Client: The target here is a DUF4325 domain-containing protein from a Chloroflexota bacterium, and the binder is a nanobody. The site is a chemical puzzle: greasy Phe, Ile and Ala side chains from helices and a strand, with a positive Arg and a negative Asp set among them. A binder has to satisfy the oil and both charges at once. These are the sequences.

Target: MDIALQAEPLYKDGSRSAGAQFAARLMAYLSESPDNRVVIDFSGVRTLGTGFADEAFGRLFLRLGAATFLSQLTFSNATRTVAASIDRAITMRVDSGASPEQFNNKVDS
Starting nanobody: QVQLVQSGGGLVQAGGSLRLSCAASVRSVILPFMGWYRQAPGKQRELVADITKAKLRVYADSGKGRFTISRDNAKNTVYLQMNRLKPEDTAVYYCHAVWKDGGEREAWGQGTQVTVSS

A model of the two together, with the target as the first chain:
Amino acid sequence: MDIALQAEPLYKDGSRSAGAQFAARLMAYLSESPDNRVVIDFSGVRTLGTGFADEAFGRLFLRLGAATFLSQLTFSNATRTVAASIDRAITMRVDSGASPEQFNNKVDS
Amino acid sequence: QVQLVQSGGGLVQAGGSLRLSCAASVRSVILPFMGWYRQAPGKQRELVADITKAKLRVYADSGKGRFTISRDNAKNTVYLQMNRLKPEDTAVYYCHAVWKDGGEREAWGQGTQVTVSS
């Protein structure tokens, strides 16, 4: 599944609620099979709103777990600014301890 | 100062594979961004792939589909696995890292030639 993020209505909305709906769509698809892959194309995306990034990617990371998220989801053409926003959203969710089992095994080492 | 030391590269026939490695001189902190750029003769240096501290992988179109970036945070080492190589992949490949130390800092590796013959 290839997603052009700039054209996505939920990204254009940009709200926290839209981020949660985007994550729910990804979660449904990615959870069906370990063979399912999503490539998100960030061409034309200059920033992500903090709430959108948190719900679309931070919370998704916790719910999918690190192994599924990192192996089945790929980002293309993201700037380092955008990638940093996503990485920070993930880190903040892991540090708050909502679902630590996948990430804690790596961090504790 | 952080130094980036690259290894790998060389001459390979089209359809072949290569693995590039790049190790940072520092082990006390995990670098937030490490990545690979390439520069063909007469062209601008372009991003191939980036990887974050949390191992989030980002690909430019040039690296999507055939290349895989990975990292070992304990060694501060980044890798680029390049499969199904084509003559248009011929370039000098550079490792790159960005971090903060008071301000934004960056380092480049020495470069390694990748040549793909038809």

Consultant: Numbering runs sequentially along each chain, not by an antibody scheme. No binder discussed here has been made or tested; structures and binding effects alike are computed. In the starting model, the nanobody's CDR2 does most of the work, along the target's Phe75 strand and Asp87 helix, while CDR1 and CDR3 help cover the target's Arg80.

Client: Trial 1 has two CDR2 replacements, Leu56 to Phe and Arg57 to Ser. What do they do?

Consultant: Leu56 packs against the target's Phe75 and Ile86, and the Arg57 side chain hydrogen-bonds to the backbone of the target's Leu70. With both changed, predicted affinity decreases sharply, so the working design stays as it was. The model finds no reliable placement, leaving the new contacts unknown. Phe is bulkier than Leu and may fit poorly, but the pair can't be separated.

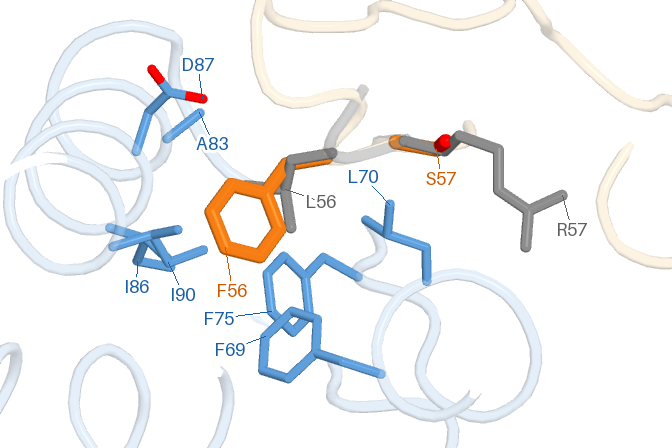
Leu56 to Phe and Arg57 to Ser (old side chains gray, new ones orange), laid onto the earlier design's pose, with target residues including Phe75, Ile86 and Leu70 in blue. Dashes in these pictures mark polar contacts in a single prediction; the text follows the consensus of the predictions, so the two can differ.

Client: Trial 2 stays in CDR2: Leu56 to Arg, Val58 to Thr and Tyr59 to Met.

Consultant: Val58 packs on the target's Ala78. Tyr59 packs on Thr74, and its backbone pairs with the backbones of the target's Phe75 and Asn77. The trio scores far below the working design, which is kept. No dependable pose emerges. Arg56 would bring a charge to the greasy spot by Phe75 and Ile86, a plausible cost, though any of the three could contribute.

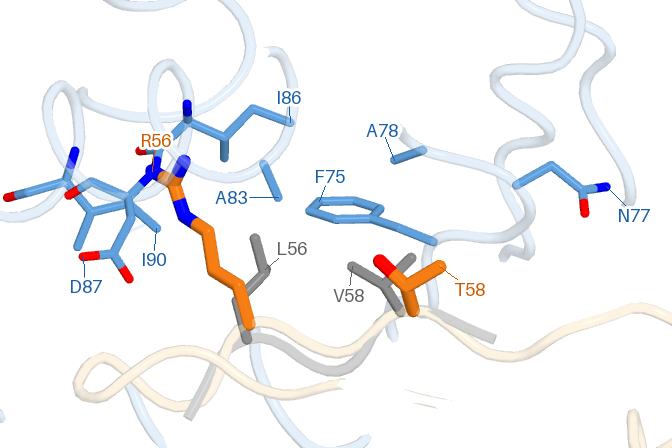
Leu56 to Arg and Val58 to Thr, laid onto the earlier design's pose, near the target's Phe75, Ala78 and Ile86.

Client: Trial 3 reaches into CDR1, with Phe33 to Tyr, alongside Arg57 to Leu and Tyr59 to Asp in CDR2.

Consultant: Phe33 covers the target's Arg80, Ala83 and Ala84. The combination is predicted to weaken binding greatly, and nothing is carried forward. Its arrangement at the site can't be trusted. Asp59 lacks the aromatic ring that Tyr59 lays on Thr74, and Leu57 can't make Arg57's side-chain hydrogen bond; which loss matters more is open.

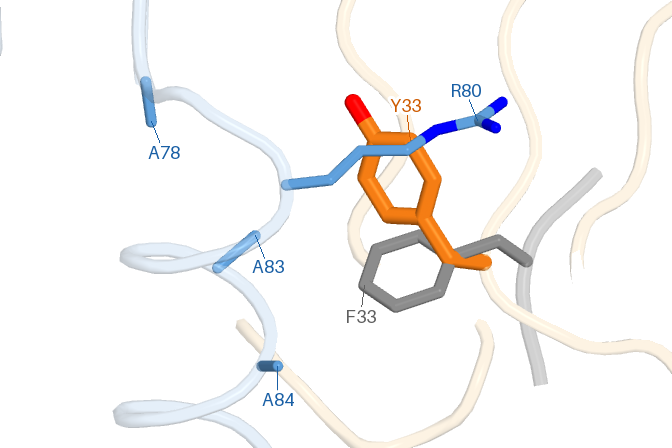
Phe33 to Tyr, laid onto the earlier design's pose, beside the target's Arg80, Ala83 and Ala84.

Client: Trial 4 pairs Lys55 to Arg with Tyr59 to Lys, again in CDR2.

Consultant: Lys55 makes only slight contact with the target's Leu70 and Lys106, whereas Tyr59 has the Thr74 packing and the strand pairing. The modelled interaction gets much weaker, so the working design stands. The prediction settles on no clear pose. Since Arg55 keeps the positive charge, the loss of the ring at position 59 is the likelier culprit, though not a proven one.

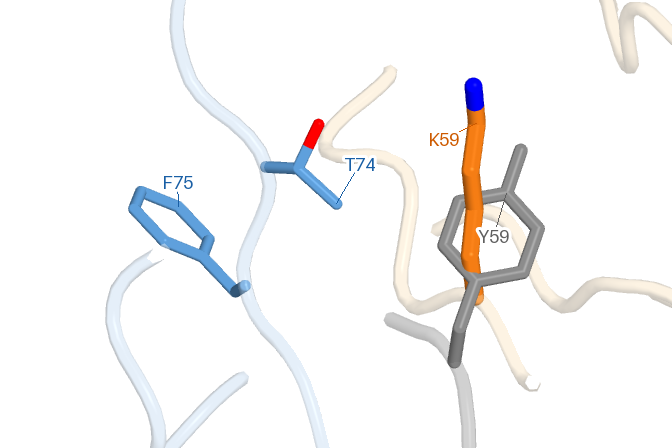
Tyr59 to Lys, near the target's Thr74 and Phe75.

Client: And trial 5, with Gly35 to Asp in CDR1 and Val58 to Trp in CDR2?

Consultant: Gly35 just grazes the target's Arg80, and Val58 sits on Ala78. Together the replacements are predicted to diminish binding by a large margin; the working design is unchanged. The new contacts can't be read. Trp is far larger than Val and may not fit beside Ala78, but Asp35 hasn't been tested apart from it.

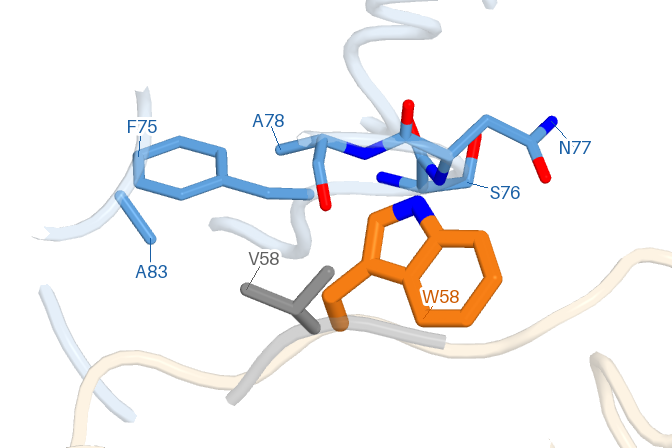
Val58 to Trp, laid onto the earlier design's pose, near the target's Phe75, Asn77 and Ala78.

Client: Trial 6 replaces three CDR2 residues: Asp50 to Tyr, Thr52 to Arg and Arg57 to Leu.

Consultant: Asp50 packs on the target's Arg80 and forms a salt bridge with it. Thr52 packs on and hydrogen-bonds to the target's Asp87. The set falls far below the working design in predicted affinity and is dropped. No pose is firm enough to interpret. Tyr50 has no negative charge to offer Arg80, one likely cost among three changes.

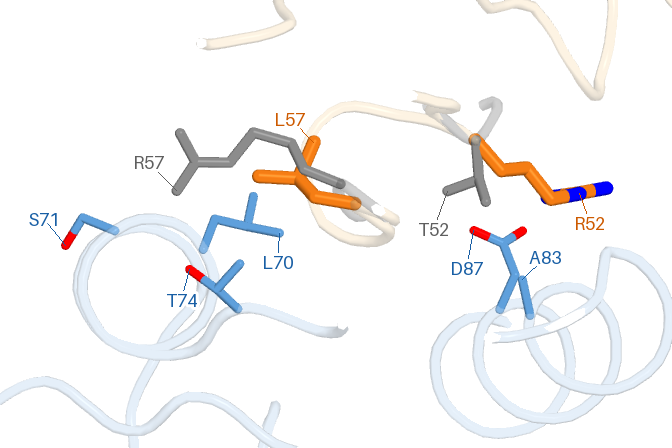
Thr52 to Arg and Arg57 to Leu, laid onto the earlier design's pose, near the target's Asp87 and Leu70.

Client: Trial 7 touches all three loops: Phe33 to Tyr, Ala54 to Asn and His96 to Trp.

Consultant: Ala54, in CDR2, hydrogen-bonds to the target's Asp87 through its own backbone, and His96, in CDR3, hydrogen-bonds to Arg80. Predicted affinity is essentially unchanged, so the working design is retained. Tyr33 now packs only on Ala84, and Asp50 loses its salt bridge with Arg80. Against that, Asn54 adds side-chain hydrogen bonds to Asp87 and Thr91 and packs on Asp87 and Ile90, Trp96 packs on Arg80, and Leu56 gains Phe69, Asp87 and Ile90. Gains and losses may roughly cancel.

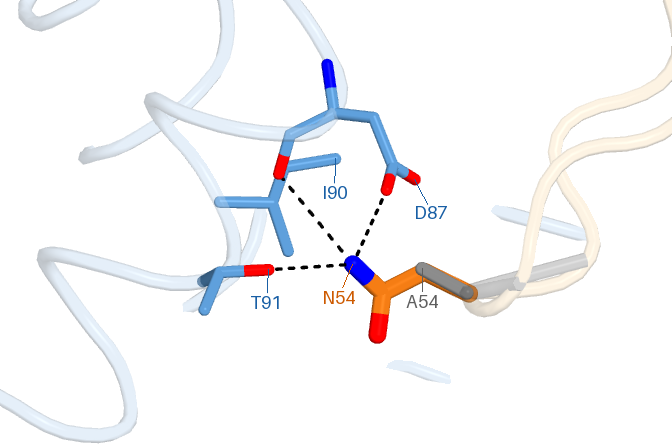
Ala54 to Asn, near the target's Asp87, Ile90 and Thr91.

Client: In trial 8 the replacements are Phe33 to Leu, Asp50 to Thr and Val58 to Ile.

Consultant: The old residues cover Arg80, Ala83 and Ala84 (Phe33), bridge to Arg80 (Asp50) and pack on Ala78 (Val58). The trio is predicted to weaken binding heavily, leaving the working design in place. The model can't place it convincingly. Leu33 gives up an aromatic ring and Thr50 a negative charge, both near the target's Arg80; either could hurt, and the contacts don't decide between them.

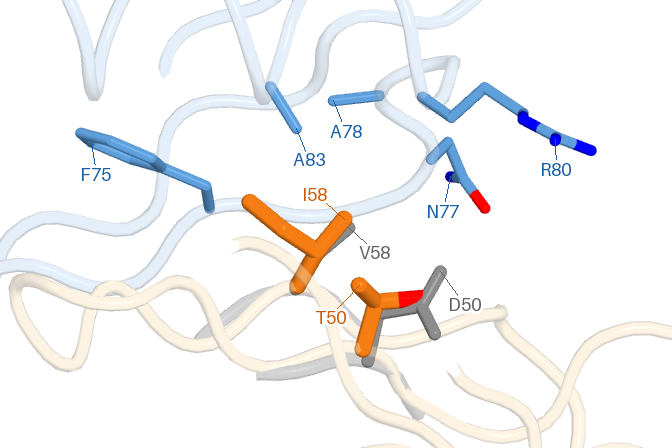
Val58 to Ile and Asp50 to Thr, near the target's Ala78, Arg80 and Ala83.

Client: Trial 9 is Phe33 to Gln with Thr52 to Asn.

Consultant: Phe33 packs on Arg80, Ala83 and Ala84, while Thr52 serves Asp87. The pair scores far below the working design and goes no further. Its contacts remain unresolved. Gln33 would put a polar group where a greasy ring faces two target alanines, a probable penalty, with Asn52's share unknown.

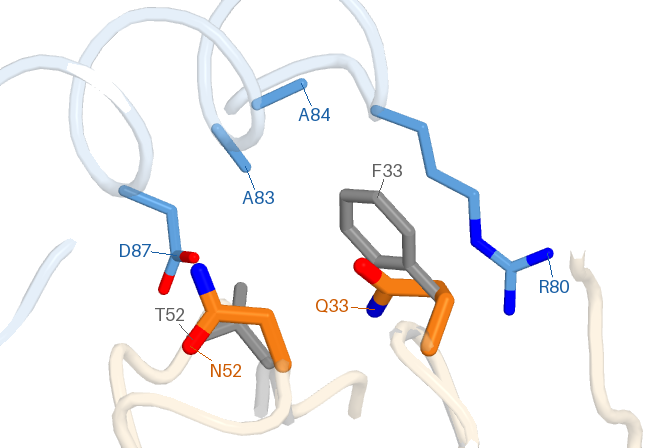
Phe33 to Gln and Thr52 to Asn, laid onto the earlier design's pose, near the target's Arg80, Ala83, Ala84 and Asp87.

Client: Trial 10 combines Ala54 to Glu with Leu56 to Ser.

Consultant: Ala54 holds Asp87 by a backbone hydrogen bond, and Leu56 packs on Phe75 and Ile86. The modelled interaction becomes far weaker, and the working design survives intact. There is no credible pose to inspect. Glu54 would bring a negative charge close to the target's negative Asp87, and Ser56 offers little greasy surface. Both would plausibly hurt.

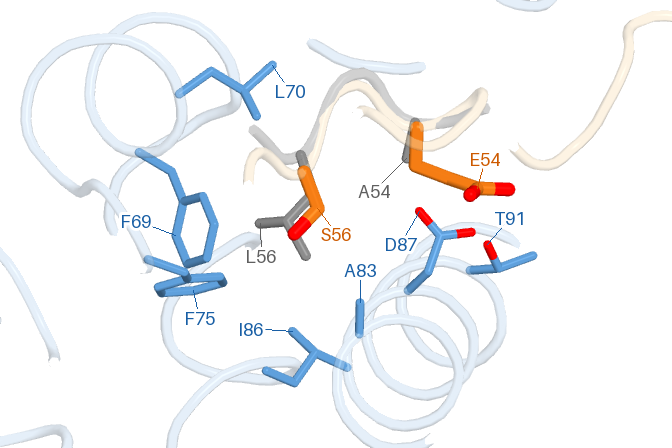
Leu56 to Ser and Ala54 to Glu, laid onto the earlier design's pose, near the target's Phe75, Ile86 and Asp87.

Client: Trial 11 brings back Arg57 to Ser, now with Val98 to Asp in CDR3.

Consultant: Arg57 bonds to the backbone of the target's Leu70, and Val98 packs on Arg80. This time predicted binding holds level, and the working design is kept. Ser57 merely brushes the target's Phe75, but Asp98 forms a salt bridge with Arg80, which may make up for the lost hydrogen bond.

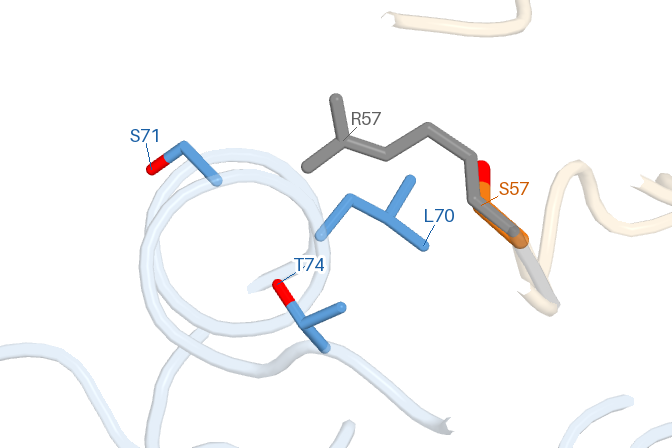
Arg57 to Ser, near the target's Leu70, Ser71 and Thr74.

Client: Trial 12 alters Thr52 to His, Ala54 to Lys and Lys55 to Leu.

Consultant: Thr52 and Ala54 both engage Asp87, while Lys55 has only its faint contacts with Leu70 and Lys106. The triple is predicted to diminish binding severely, so none of it is adopted. No placement is reliable. A positive Lys54 near the negative Asp87 might sound helpful, so simple charge matching doesn't explain this result.

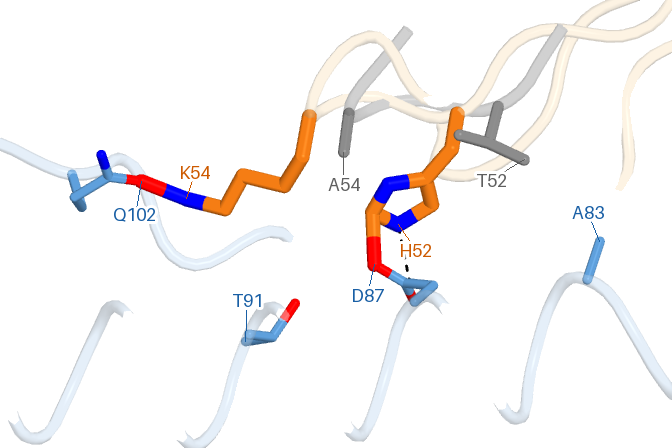
Ala54 to Lys and Thr52 to His, near the target's Ala83, Asp87 and Thr91.

Client: Trial 13 is Phe33 to Met and Tyr59 to Ala.

Consultant: Phe33 has its Arg80, Ala83 and Ala84 contacts; Tyr59 has Thr74 and the strand pairing. Predicted affinity drops steeply, and the working design remains. Its new contacts are uncertain. Both replacements remove an aromatic ring, and Ala59 removes most of the side chain too, so lost packing is a reasonable guess.

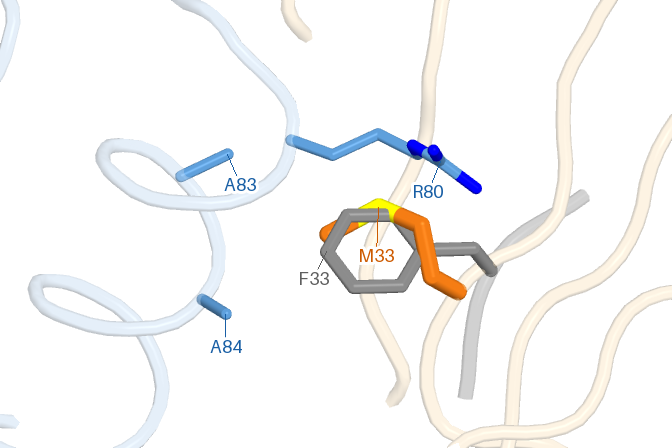
Phe33 to Met, near the target's Arg80, Ala83 and Ala84.

Client: Trial 14 surrounds Arg80: Phe33 to Tyr, Asp50 to Trp and His96 to Gly.

Consultant: All three old residues touch the target's Arg80: Phe33 by packing, Asp50 by packing and a salt bridge, His96 by a hydrogen bond. The replacements score far below the working design, which carries on. The pose is too doubtful to read. Tyr33 was also present in trial 7, which held level, so suspicion leans towards losing Asp50's charge or the His96 side chain.

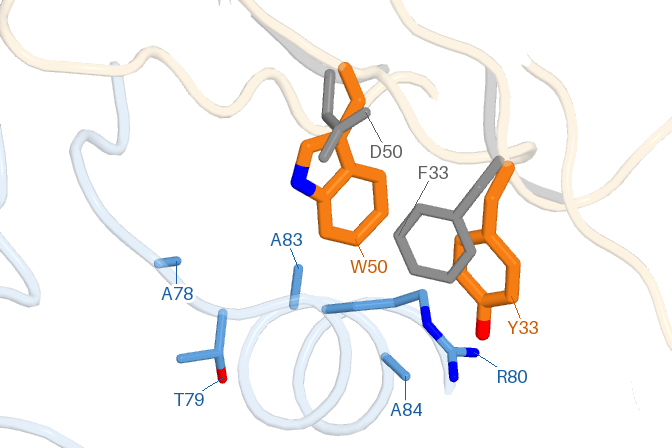
Phe33 to Tyr and Asp50 to Trp, near the target's Arg80, Ala83 and Ala84.

Client: Trial 15 is Lys55 to Gly and Val58 to Ile.

Consultant: Lys55 makes little contact, and Val58 packs on Ala78. The pair is predicted to strengthen binding, so both replacements enter the working design. Gly55 still only skims Leu70, while Ile58 packs on Ala78 and also Ala83. The slightly larger greasy side chain probably helps, though Gly55 may share the credit.

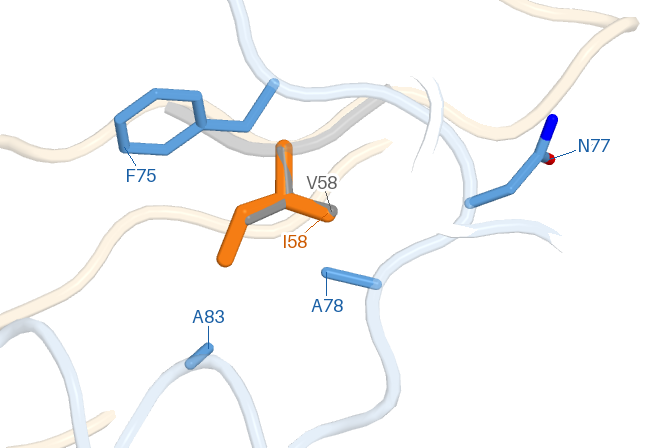
Val58 to Ile, near the target's Phe75, Ala78 and Ala83.

Client: On that new basis, trial 16 has Ile30 to Ser in CDR1, Ala54 to Leu in CDR2 and Arg105 to Lys in CDR3.

Consultant: Ala54 has its backbone hydrogen bond to Asp87; the nanobody's Ile30 and Arg105 have no steady contact with the target. Predicted affinity increases again, and all three are carried forward. Leu54 packs on the target's Phe61, Asp87 and Ile90 in place of that hydrogen bond. Asp50 gains packing on Arg80, while Thr52 loses its packing on Asp87. Leu54's added greasy surface is the likeliest reason, since positions 30 and 105 still touch nothing steadily, but the trio isn't separated.

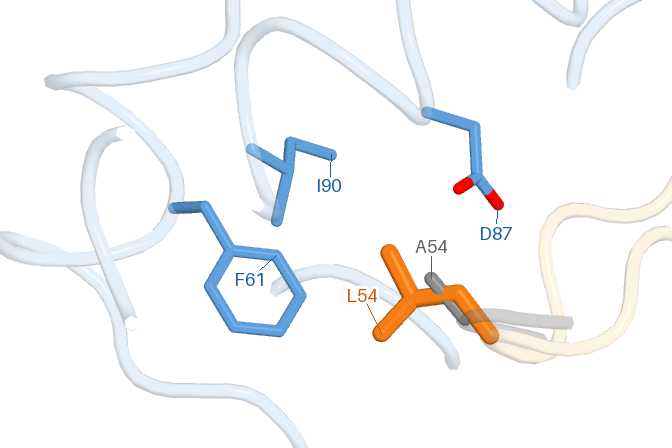
Ala54 to Leu, near the target's Phe61, Asp87 and Ile90.

Client: Trial 17 then trims that side chain, Leu54 to Val, with Pro32 to Ser in CDR1.

Consultant: Leu54 packs on Phe61, Asp87 and Ile90, and Pro32 has no steady contact. The result is a predicted tie, so the working design keeps Leu54 and Pro32. Val54 loses Phe61 but recovers the backbone hydrogen bond to Asp87 and still packs on Asp87 and Ile90. Thr52 packs on Asp87 and Ile58 on Phe75, while Asp50 loses its packing on Arg80. A smaller greasy side chain seems to be tolerated.

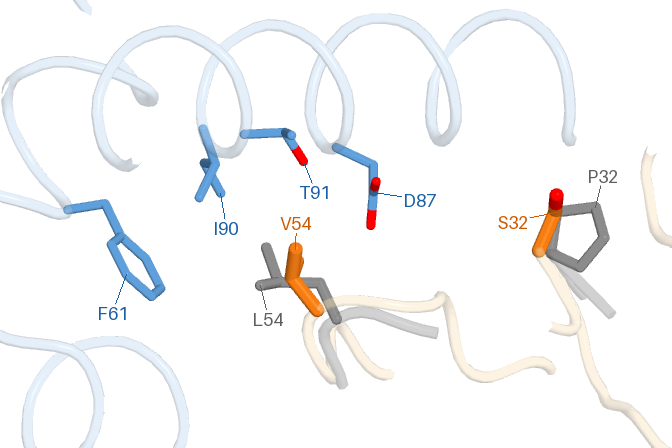
Leu54 to Val and Pro32 to Ser, near the target's Phe61, Asp87 and Ile90.

Client: Trial 18 is Leu54 to Ile and Leu56 to Pro.

Consultant: In the working design Leu56 now packs on Phe69, Phe75, Ile86, Asp87 and Ile90, beside Leu54's own contacts. The pair is predicted to weaken binding drastically and is set aside. No confident arrangement results. Ile is close to Leu in size and greasiness, so the rigid, smaller Pro56 looks the more likely problem, though this isn't isolated.

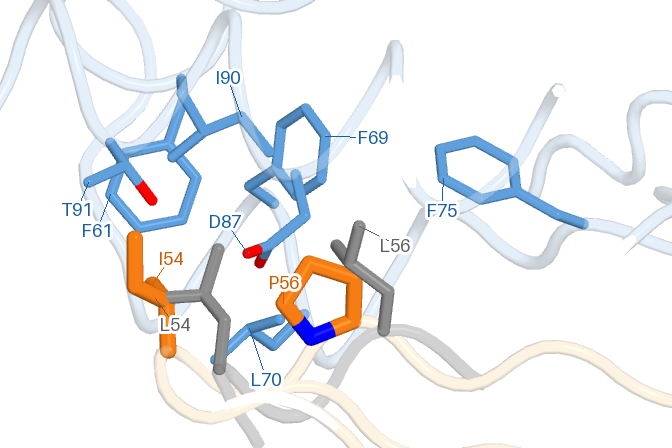
Leu56 to Pro and Leu54 to Ile, near the target's Phe61, Phe69, Phe75 and Ile90.

Client: Trial 19 is Leu31 to Met in CDR1 and Thr52 to Gly in CDR2.

Consultant: Leu31 touches nothing steadily; Thr52 hydrogen-bonds to Asp87. Predicted affinity decreases, plainly but less than in the collapses, and the working design stands. Gly52 hardly meets Asp87, and Leu56 loses Phe69, Asp87 and Ile90, although Phe33 gains Asp87 and Ile58 gains Phe75. Gly has no side chain to hydrogen-bond with, which probably contributes.

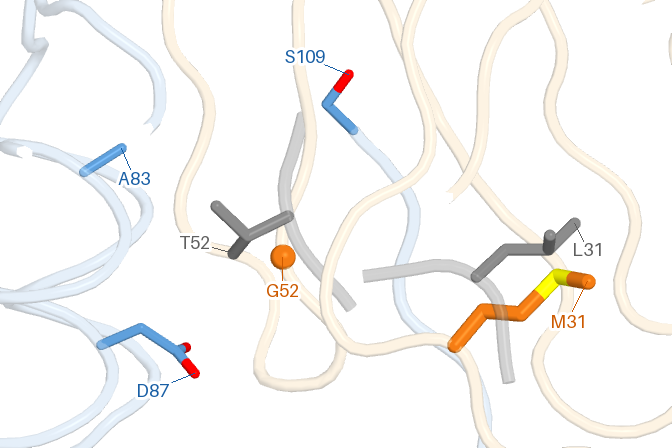
Thr52 to Gly and Leu31 to Met, near the target's Ala83 and Asp87.

Client: So which design finishes best?

Consultant: The one from trial 16, carrying Ser30, Leu54, Gly55, Ile58 and Lys105. It scores far above the start in predicted affinity, with moderate confidence in its modelled interface.

Final nanobody: QVQLVQSGGGLVQAGGSLRLSCAASVRSVSLPFMGWYRQAPGKQRELVADITKLGLRIYADSGKGRFTISRDNAKNTVYLQMNRLKPEDTAVYYCHAVWKDGGEKEAWGQGTQVTVSS

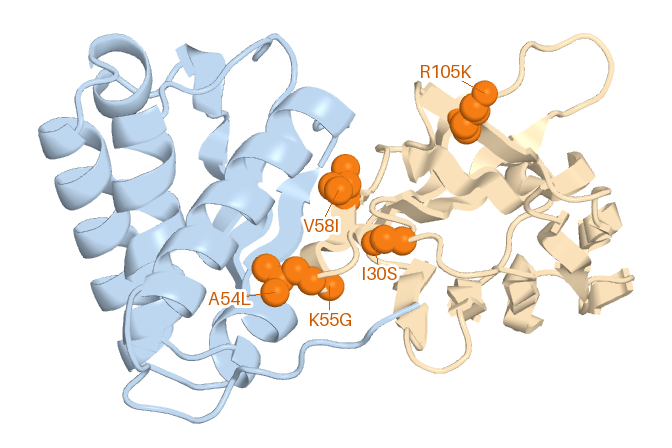
The whole final complex, target pale blue and nanobody pale orange, with the side chains that differ from the start as orange spheres.

Client: What, then, does this target want from a binder?

Consultant: The predictions favor a greasy CDR2 framed by polar anchors. Position 54 wants a medium aliphatic side chain: Leu came with a gain and Val held level, while Glu and Lys appeared only in steep losses. Position 56 favors Leu; Phe, Arg, Ser and Pro all sat in failing combinations. At 58, Ile suits the target's Ala78 and Ala83. It also appeared in trial 8's loss, but alongside changes at 33 and 50. Trp and Thr there came only with large drops.

Client: And the anchors?

Consultant: Keep Tyr59 for Thr74 and the strand pairing; Met, Asp, Lys and Ala all coincided with collapse. Keep Thr52 for Asp87, since no replacement there fared well. Around Arg80, an aromatic at 33 and Asp at 50 are the safer choices. Trial 7 held level without the Asp50 salt bridge, so that bridge isn't strictly essential in the model.

Client: Where is there freedom?

Consultant: Arg57 can become Ser when Asp98 is present, and Trp96 was tolerated in trial 7's company. Position 55 makes little contact, and Gly is acceptable there. Avoid charge or Pro at 56, and great bulk at 58. Most replacements came in groups, so these are leanings from predictions, and single changes would be needed to settle each one.